# Reading a Binder Interface: Questions and Predictions

The target is a plasmid stabilization protein from Methylococcaceae, possibly one domain of it. The binder is an 80-residue helical miniprotein.

Target sequence: MTKPVRVRPLADTEIDALADYIARDNPHAALRFLEATQQTFDRIREQPGIGSRRYAHLPMLSGLRFWPVEGFEKHLVFYLERENHIDVLRVLHSARNVPMILLNEE

Starting binder sequence: MEDEEDEFFEEALERLVILYKRVQRLYRRYQGKDDDSFREYFPEIREGIRKFLKTGDESEFRKAYKKLEELLKELEEEEE

Predicted complex (target, then binder):
């Protein structure tokens, strides 16, 4: 039995903004991005352990994993495996200062 | 002649992106609730979108577009 995926409101807002940005130049790519995010959530739900733990050694980020959106390698889905669900915290472009963004929750 | 169909399709594609984005967001908010509309329609919509993206089949695009519009119309009536 797989755990359900719960996407935090901030991550939803980030997905919307990324899709809008892509759609300004390429609506077909934006559609691909939206479907790819769902596919990525499905993959994480089926196999929560596939995500990289690169940042999990940092205080406050224990257990954090990330996996790229399929076909959009620069967009990373950050998540935690909770007891009863998969908690998707953020969807971020990889060129940003990820540790600072993740530790600075506003 | 082809330009007119291309422009219409381009505009419809832009609208489909907006519709799908909204439906995905609603689906994620309503997971785990009694939501027969999302449980029944969302898998069909995703399959149509995936088929369109893989093959370019306009019939799959039109099916997905119609179902997204119907679902959002129902949800917008409840919101307002």
């Amino acid at each position: 039995m797989t755990k359900p995926v719960r996407v935090r409101p901030l991550a939803d807002t980030e997905i919307d903004a990324l899709a809008d940005y892509i759609a300004r130049d390429n609506p077909h790519a934006a559609l691909r991005f939206l479907e790819a995010t769902q596919q990525t959530f499905d993959r994480i739900r089926e196999q929560p352990g596939i995500g990289s733990r690169r940042y999990a050694h940092l205080p406050m980020l224990s257990g954090l994993r990330f996996w790229p959106v399929e076909g959009f390698e620069k967009h990373l889905v950050f998540y935690l495996e909770r007891e009863n669900h998969i908690d998707v915290l953020r969807v971020l472009h990889s060129a940003r200062n990820v540790p600072m963004i993740l530790l600075n929750e506003e | 002649m082809e330009d007119e169909e291309d422009e219409f399709f381009e505009e419809a594609l832009e609208r489909l992106v907006i519709l799908y984005k909204r439906v995905q967001r609603l689906y994620r908010r309503y997971q785990g609730k009694d939501d027969d509309s999302f449980r029944e329609y969302f898998p069909e919509i995703r399959e149509g979108i995936r088929k369109f993206l893989k093959t370019g089949d306009e019939s799959e695009f039109r099916k997905a577009y119609k179902k997204l519009e119907e679902l959002l119309k129902e949800l917008e009536e409840e919101e307002e």

Every structure and every outcome here is computed; nothing has been tested at the bench, so real binding remains unknown.

The site on the target is built mostly from helices. P27, H28 and L31 offer a greasy patch, with L34 further along. Around them lie acidic residues (D12, D16, D20, E35, D42), and R45 adds a positive charge near the edge. In the starting model, binder helix 1 runs across this surface with L13, L16, V17, Y20, K21, Q24, R25 and R28, while helix 2 adds R46, I49, R50, F52 and L53.

Each round makes one set of swaps in the template, the best design so far. Try to answer each question before reading on.

## Round 1

L13 and Y20 on helix 1 and R46 on helix 2 all face the target. What happens with L13A, Y20E and R46K together?

Prediction: A large predicted loss, so the template stays as it is. In the template, L13 packs against the target's P27 and H28, Y20 lies on L31 and L34 and hydrogen-bonds to E35, and R46 pairs with E35 and D42. The triple variant has no reliable modelled pose, so its new contacts can't be read. A likely factor is Y20E, which puts a negative charge beside the target's E35, but the swaps come as a set.

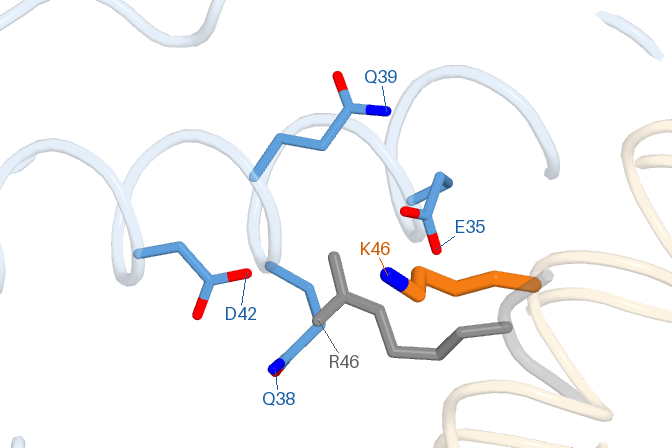
Close-up of R46K, with the variant laid onto the earlier design's pose: old side chain gray, new one orange, and target residues E35, Q38, Q39 and D42 blue. Throughout, dashed lines are the polar contacts of just the one model drawn; some don't hold up in repeat predictions, and the text doesn't count them.

## Round 2

E14 and Y20 sit on helix 1, R50 on helix 2. How does the template respond to E14K, Y20K and R50E?

Prediction: The predicted effect is strongly negative, and the template is kept. Before the swaps, E14 touches P27, Y20 covers L31 and L34 and bonds to E35, and R50 forms a salt bridge with E35. Afterward the model settles on no dependable arrangement. R50E probably hurts by setting two acids against each other, though the round can't separate it from its partners.

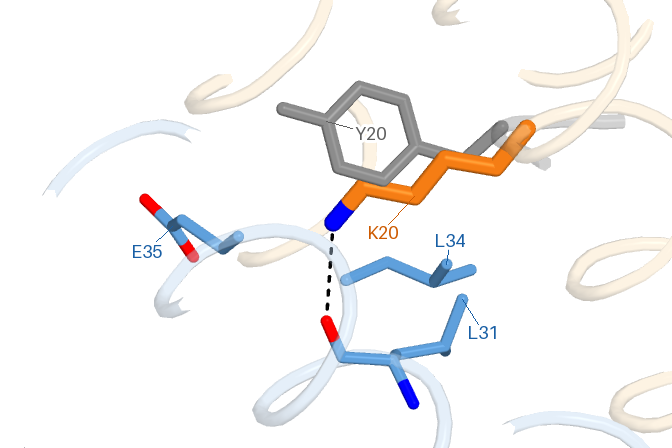
Close-up of Y20K with target residues L31, L34 and E35.

## Round 3

Y27, near the end of helix 1, only grazes the target's Q38. R46 on helix 2 holds E35 and D42. What do Y27Q and R46Q do?

Prediction: This variant is expected to be a weaker binder, and the template doesn't change. Q27 grazes Q38 much as Y27 does. The visible difference is at position 46, where the salt bridges to E35 and D42 and the packing on Q38 give way to a faint touch on E35. Glutamine is neutral, so it can't replace arginine's charge pairing, which is the likeliest reason for the loss.

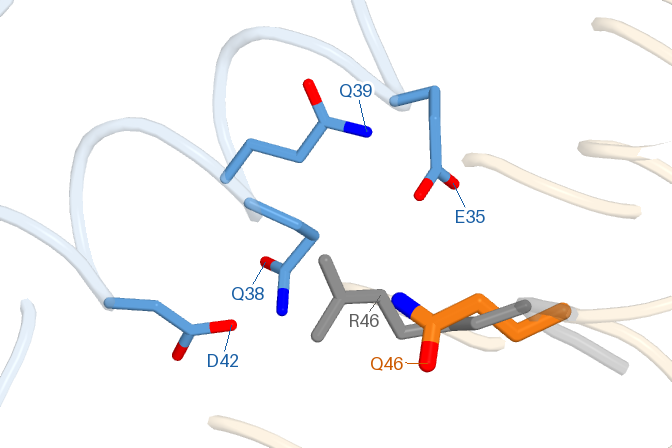
Close-up of R46Q with target residues E35, Q38, Q39 and D42.

## Round 4

E10, near the start of helix 1, has a marginal contact with P27. What if E10A is paired with R46K, which keeps the positive charge on helix 2?

Prediction: Predicted binding is much weaker, and the template holds. A10 reaches nothing on the target, and K46 has only slight contact with E35 and D42 where R46 makes salt bridges. Y20 also loses its packing on E35, while K21 picks up A19. Lysine's smaller charged group may serve this acidic pair less well than arginine's, but the contacts don't fully explain so large a drop.

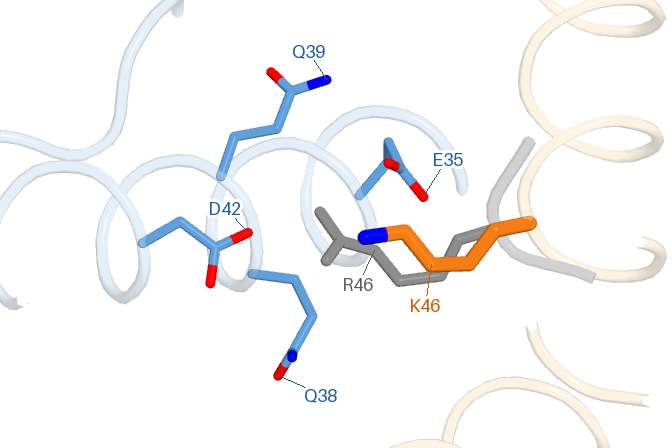
Close-up of R46K with target residues E35, Q38, Q39 and D42.

## Round 5

Now R46K comes with L13A, which trims a leucine lying on P27 and H28. How does the pair score?

Prediction: It is inferior to the template by the score, though not drastically, and isn't adopted. A13 still meets P27 but no longer H28, and K46 merely grazes Q38 and D42. On helix 2, F52 loses H28 and L53 loses E35. Alanine's smaller side chain plausibly leaves the greasy patch less covered. Round 1 is this same pair plus Y20E, and it fares far worse, which points to a real predicted cost for the acid at position 20.

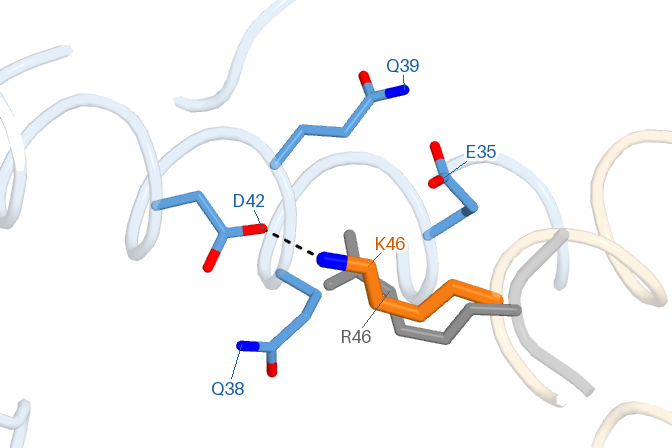
Close-up of R46K with target residues E35, Q38, Q39 and D42.

## Round 6

R50 on helix 2 both packs on E35 and forms a salt bridge with it. What if it becomes methionine, R50M, alongside E10Q?

Prediction: The score barely moves, so there is no meaningful predicted gain or loss, and the template is retained. Q10 keeps the marginal touch on P27, and M50 still packs on E35 without the salt bridge. The simplest inference is that packing at position 50 makes up for much of the lost charge pairing, although a small effect from E10Q could be masking a cost.

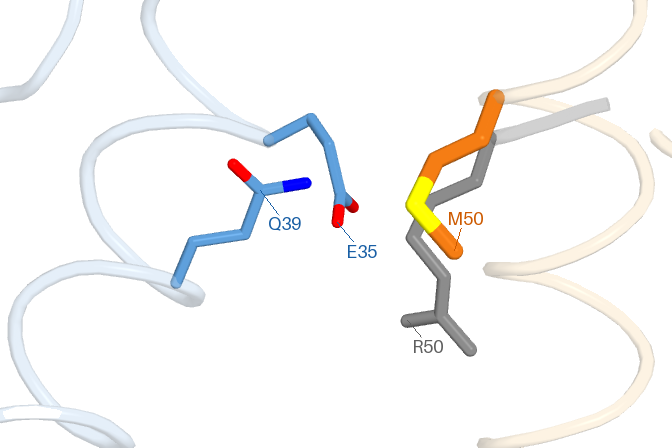
Close-up of R50M with target residues E35 and Q39.

## Round 7

K33 lies in the loop after helix 1 and D36 at the start of helix 2. Neither has a steady contact. What do K33E and D36E bring?

Prediction: A predicted gain, and both swaps are carried forward into a new template. E33 now forms a salt bridge with the target's R45, while E36 still touches nothing. R25 also packs on D16. Replacing a positive charge near R45 with a negative one is the probable source of the improvement, although D36E hasn't been tested apart from it.

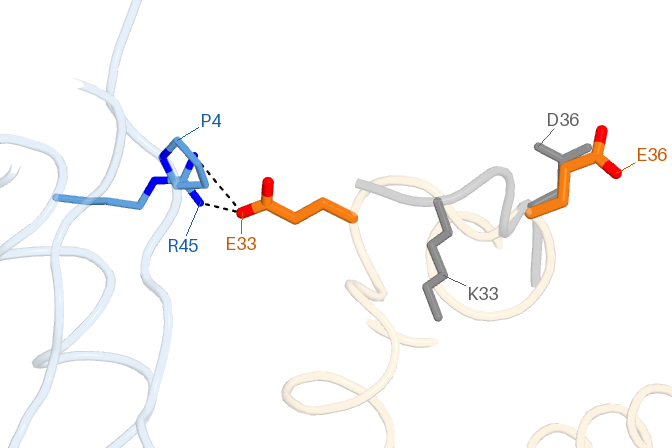
Close-up of K33E and D36E, with the old binder laid onto the new pose, and target residues P4 and R45.

## Round 8

E14 packs on P27 from helix 1, and E79 sits on helix 3, away from the target. Do leucines help here, as E14L and E79L?

Prediction: The predicted effect is sharply negative, and the template from round 7 stands. L14 still packs on P27, and L79 contacts nothing. Elsewhere, V17 loses P27, Y20 loses its hydrogen bond to E35, and R46 loses its salt bridge with E35. New contacts appear too, including Y27 on Q38 and R28 on I15. The binder seems to resettle in a less favorable way, but the contacts don't show why.

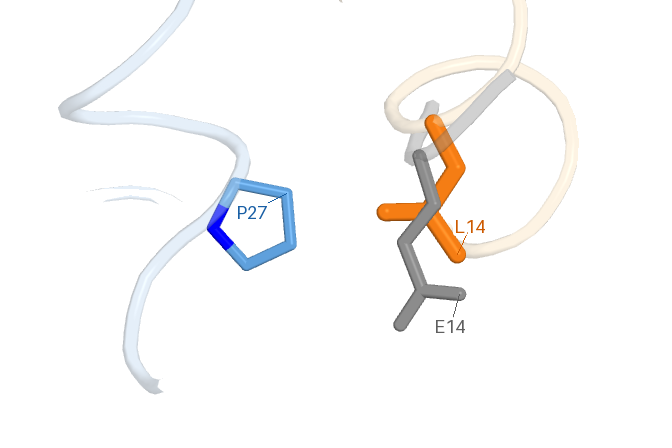
Close-up of E14L with target residue P27.

## Round 9

Q24 on helix 1 packs on L34 and bonds to its backbone. What follows from Q24D, together with E14S and the loop swap E33R?

Prediction: This one is expected to be a far weaker binder, and nothing is adopted. D24 shifts from L34 to Q38, S14 hardly reaches P27, and R33 has no steady contact where E33 pairs with R45. K21 gains packing on D20 and R28 a salt bridge with D16, without rescuing the score. E33R plausibly contributes, since it places a positive charge near a positive R45, but the shares can't be divided.

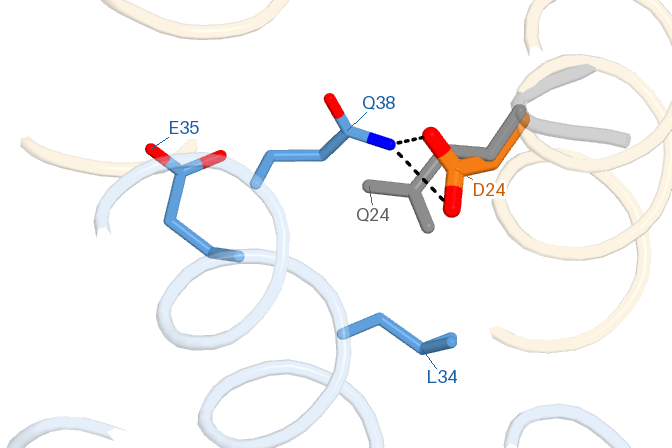
Close-up of Q24D with target residues L34, E35 and Q38.

## Round 10

L16, Y20 and Q24 line the face of helix 1 that meets L31 and L34. What do L16W, Y20A and Q24E do to it?

Prediction: Predicted binding is far weaker, and the template is unchanged. L16 normally packs on L31, Y20 spans L31, L34 and E35, and Q24 holds L34. With all three altered, no trustworthy pose emerges. Y20A removes a large aromatic ring from the middle of this face, a reasonable suspect, though W16 and E24 may share the blame.

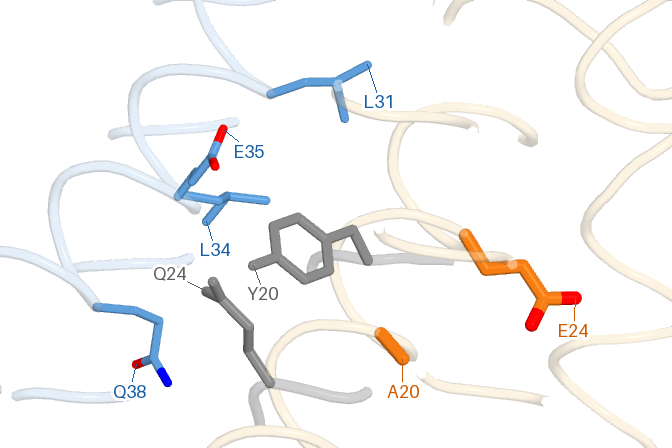
Close-up of Y20A and Q24E with target residues L31, L34, E35 and Q38.

## Round 11

K21 on helix 1 pairs with D20, E33 in the loop pairs with R45, and F52 on helix 2 packs on H28 and L31. What do K21W, E33Y and F52Q do?

Prediction: A large predicted loss, and the template carries on. The model offers no convincing placement for the variant, so only the old contacts can be discussed. All three swaps disturb working contacts: two replace a charged partner with a neutral side chain, and F52Q puts a polar group where a ring meets a greasy patch. Any of these could matter.

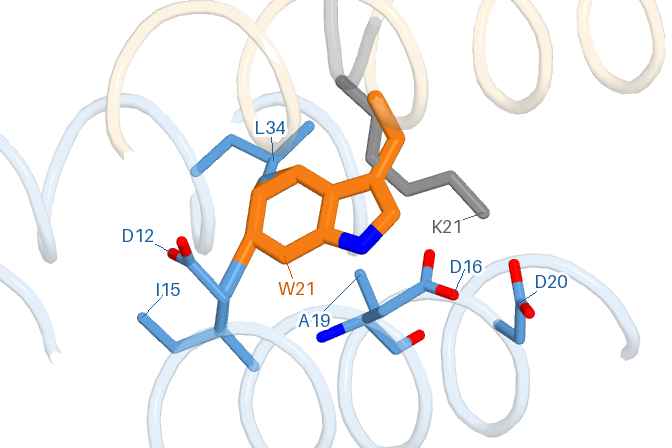
Close-up of K21W with target residues D12, I15, D16, A19, D20 and L34.

## Round 12

What if K21 becomes greasy, K21I, while helix 2 changes through F52A and L53E?

Prediction: The variant is heavily inferior by the score, and the template remains. K21 packs on D16 and L34 and pairs with D20; F52 covers H28 and L31; L53 lies over H28, L31 and R32. The changed design gives no stable predicted pose. Isoleucine can't pair with the acids near position 21, and helix 2 loses greasy surface too, so the cause stays shared.

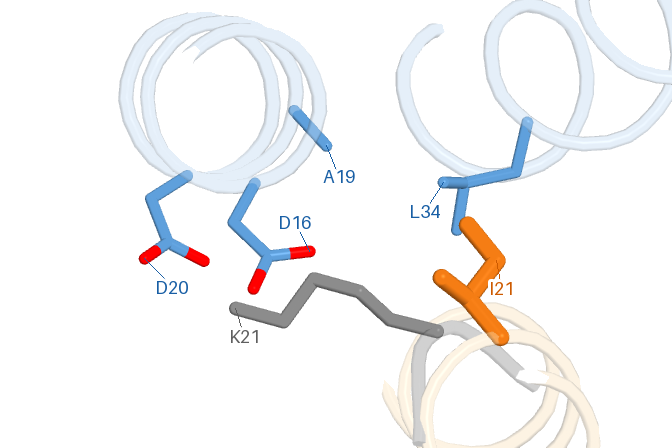
Close-up of K21I, with the variant laid onto the earlier design's pose, and target residues D16, A19, D20 and L34.

## Round 13

Y20F removes a hydroxyl that bonds to E35, and Q24L removes a side chain that bonds to the backbone of L34. P43A is on helix 2, out of contact. What is the net effect?

Prediction: The set is superior by the score, and all three swaps join the template. F20 keeps its packing on L31, L34 and E35 without the hydrogen bond. L24 packs on both L34 and Q38. R28 gains a hydrogen bond to Q38, and the backbone of E33 one to R45, though E33 also sits near the like-charged D42. Greasier side chains probably suit the ground around L34, but P43A may contribute as well.

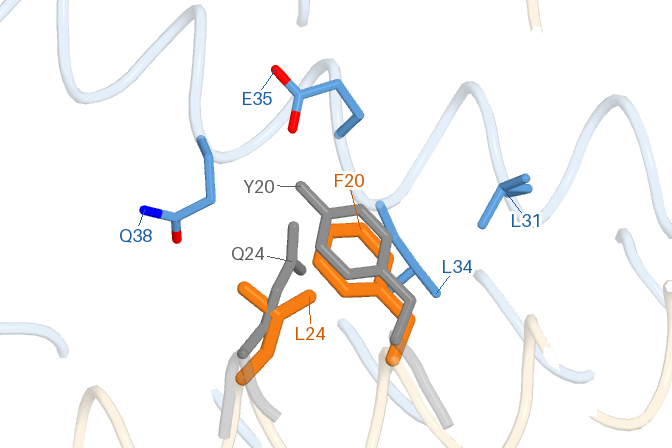
Close-up of Y20F and Q24L with target residues L31, L34, E35 and Q38.

## Round 14

D3 near the start of the chain and E78 on helix 3 touch nothing. What happens when D3E and E78A accompany K21I?

Prediction: Predicted binding is much weaker, and the template is kept. No usable pose is found. Of the three positions, only K21 has target contacts to lose, namely packing on D16 and L34 and the salt bridge with D20. Losing that positive charge among acids is the likeliest cause, by inference rather than by isolation.

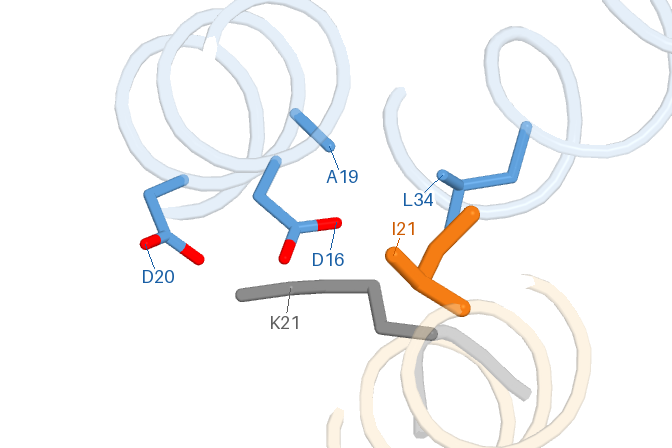
Close-up of K21I, with the variant laid onto the earlier design's pose, and target residues D16, A19, D20 and L34.

## Round 15

D35, in the loop before helix 2, makes no steady contact. Can D35Y find one, with E78A alongside?

Prediction: It finds one, yet the predicted effect is strongly negative, and the template stays. Y35 packs on P4 and hydrogen-bonds to the backbone of V5. Q31 reaches R6 and F9 reaches H28. Meanwhile E14 and V17 both lose P27, and V17 loses A30. Perhaps the bulky tyrosine draws the binder toward the loop at the expense of the helix 1 contacts.

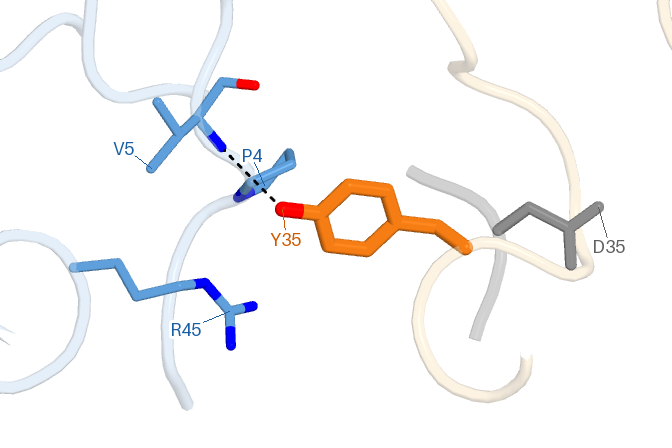
Close-up of D35Y with target residues P4, V5 and R45.

## Round 16

R39 on helix 2 packs on the target's R45 despite the like charges. What do D35Y and R39K do together?

Prediction: Another large predicted loss, with no change to the template. This time Y35 has no steady contact, and neither does K39. E33 loses both its salt bridge and its backbone hydrogen bond to R45. The whole cluster around R45 comes apart, which fits the drop, but the contacts don't reveal which swap starts it.

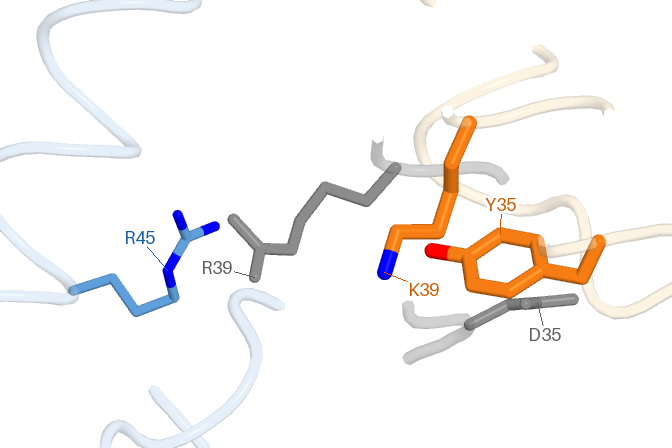
Close-up of R39K and D35Y with target residue R45.

## Round 17

V17 nestles against P27, A30 and L31, and Y27 grazes Q38. What do V17I and Y27F do?

Prediction: A plain predicted loss, short of the largest ones, so the template isn't updated. I17 keeps P27 and L31 but loses A30. F27 packs on Q38 and R28 gains F41, while R39 gives up R45. Isoleucine is bulkier than valine and may fit less neatly here, but Y27F could also play a part.

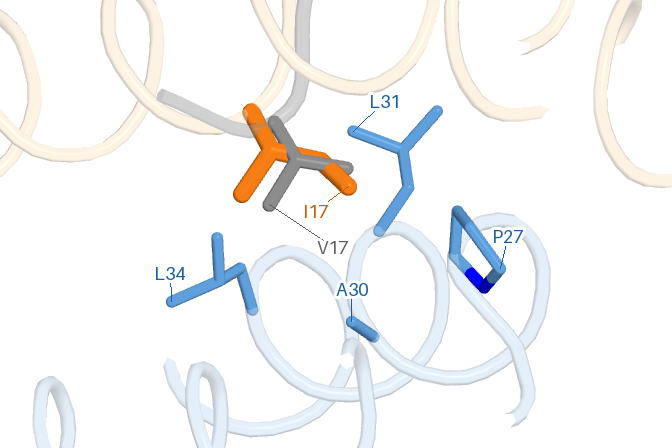
Close-up of V17I with target residues P27, A30, L31 and L34.

## Round 18

D6, early in helix 1, has no steady contact. What comes of D6L with K21I?

Prediction: This pair is expected to be a far weaker binder, and the template stands. The modelled complex is too uncertain to read. Once more K21 is the swapped residue with contacts to lose: D16, L34 and the salt bridge with D20. A neutral side chain among these acids is a plausible problem, though D6L also adds a greasy residue.

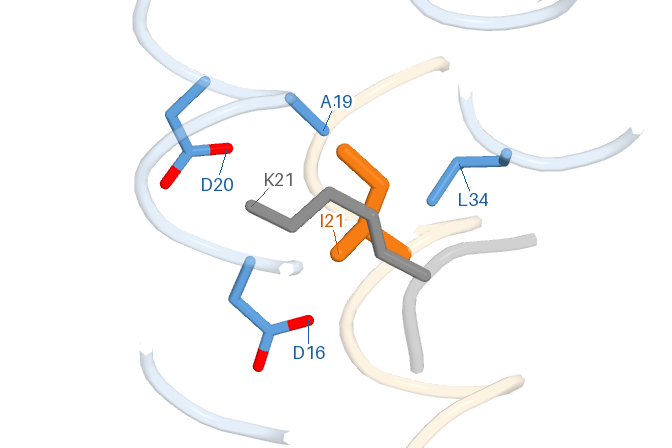
Close-up of K21I with target residues D16, A19, D20 and L34.

## The best design

The best design is the template from round 13, which combines K33E, D36E, Y20F, Q24L and P43A. By the score it is far superior to the starting binder, and its predicted interface is well defined.

Final binder sequence: MEDEEDEFFEEALERLVILFKRVLRLYRRYQGEDDESFREYFAEIREGIRKFLKTGDESEFRKAYKKLEELLKELEEEEE

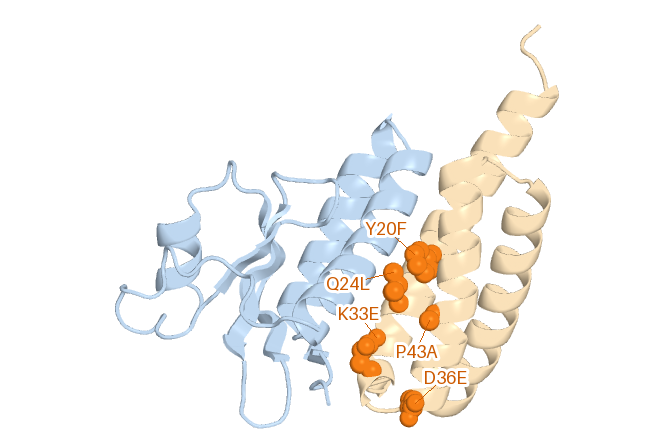
The whole final complex, target pale blue and binder pale orange, with the side chains that differ from the start shown as orange spheres.

## What this target wants from a binder

The predictions favor a greasy stripe on helix 1 against P27, L31 and L34. Leucine at 13 and 16, valine at 17, phenylalanine at 20 and leucine at 24 fill it in the best design. Position 20 appears to need an aromatic ring: glutamate, lysine and alanine there all fall in losing sets, and the glutamate has the clearest evidence against it. At 24, leucine belongs to an improving set, while aspartate and glutamate belong to losing ones. Helix 2 supports the stripe with I49, F52 and L53, and polar or trimmed replacements at 52 and 53 appear only in sets that do badly.

Around the stripe, the predictions favor positive charge facing the target's acids. K21 near D16 and D20 is best left alone, since every set that changes it loses heavily. R46 between E35 and D42 looks better as arginine than as lysine or glutamine. Position 50 is more forgiving: methionine seems to cost little, though glutamate opposite E35 is a poor prospect. Near R45 the preference flips, and a glutamate at 33 is favored over lysine, with arginine and tyrosine found only in losing sets.

What to avoid, then, is a charge facing its own kind without compensation, a polar group in the greasy stripe, and bulk at position 35, where tyrosine twice accompanies a large loss. A new contact isn't enough by itself if the helix 1 contacts slip. Most swaps were tried in company, so these lessons are reasoned guesses for the next design, not rules.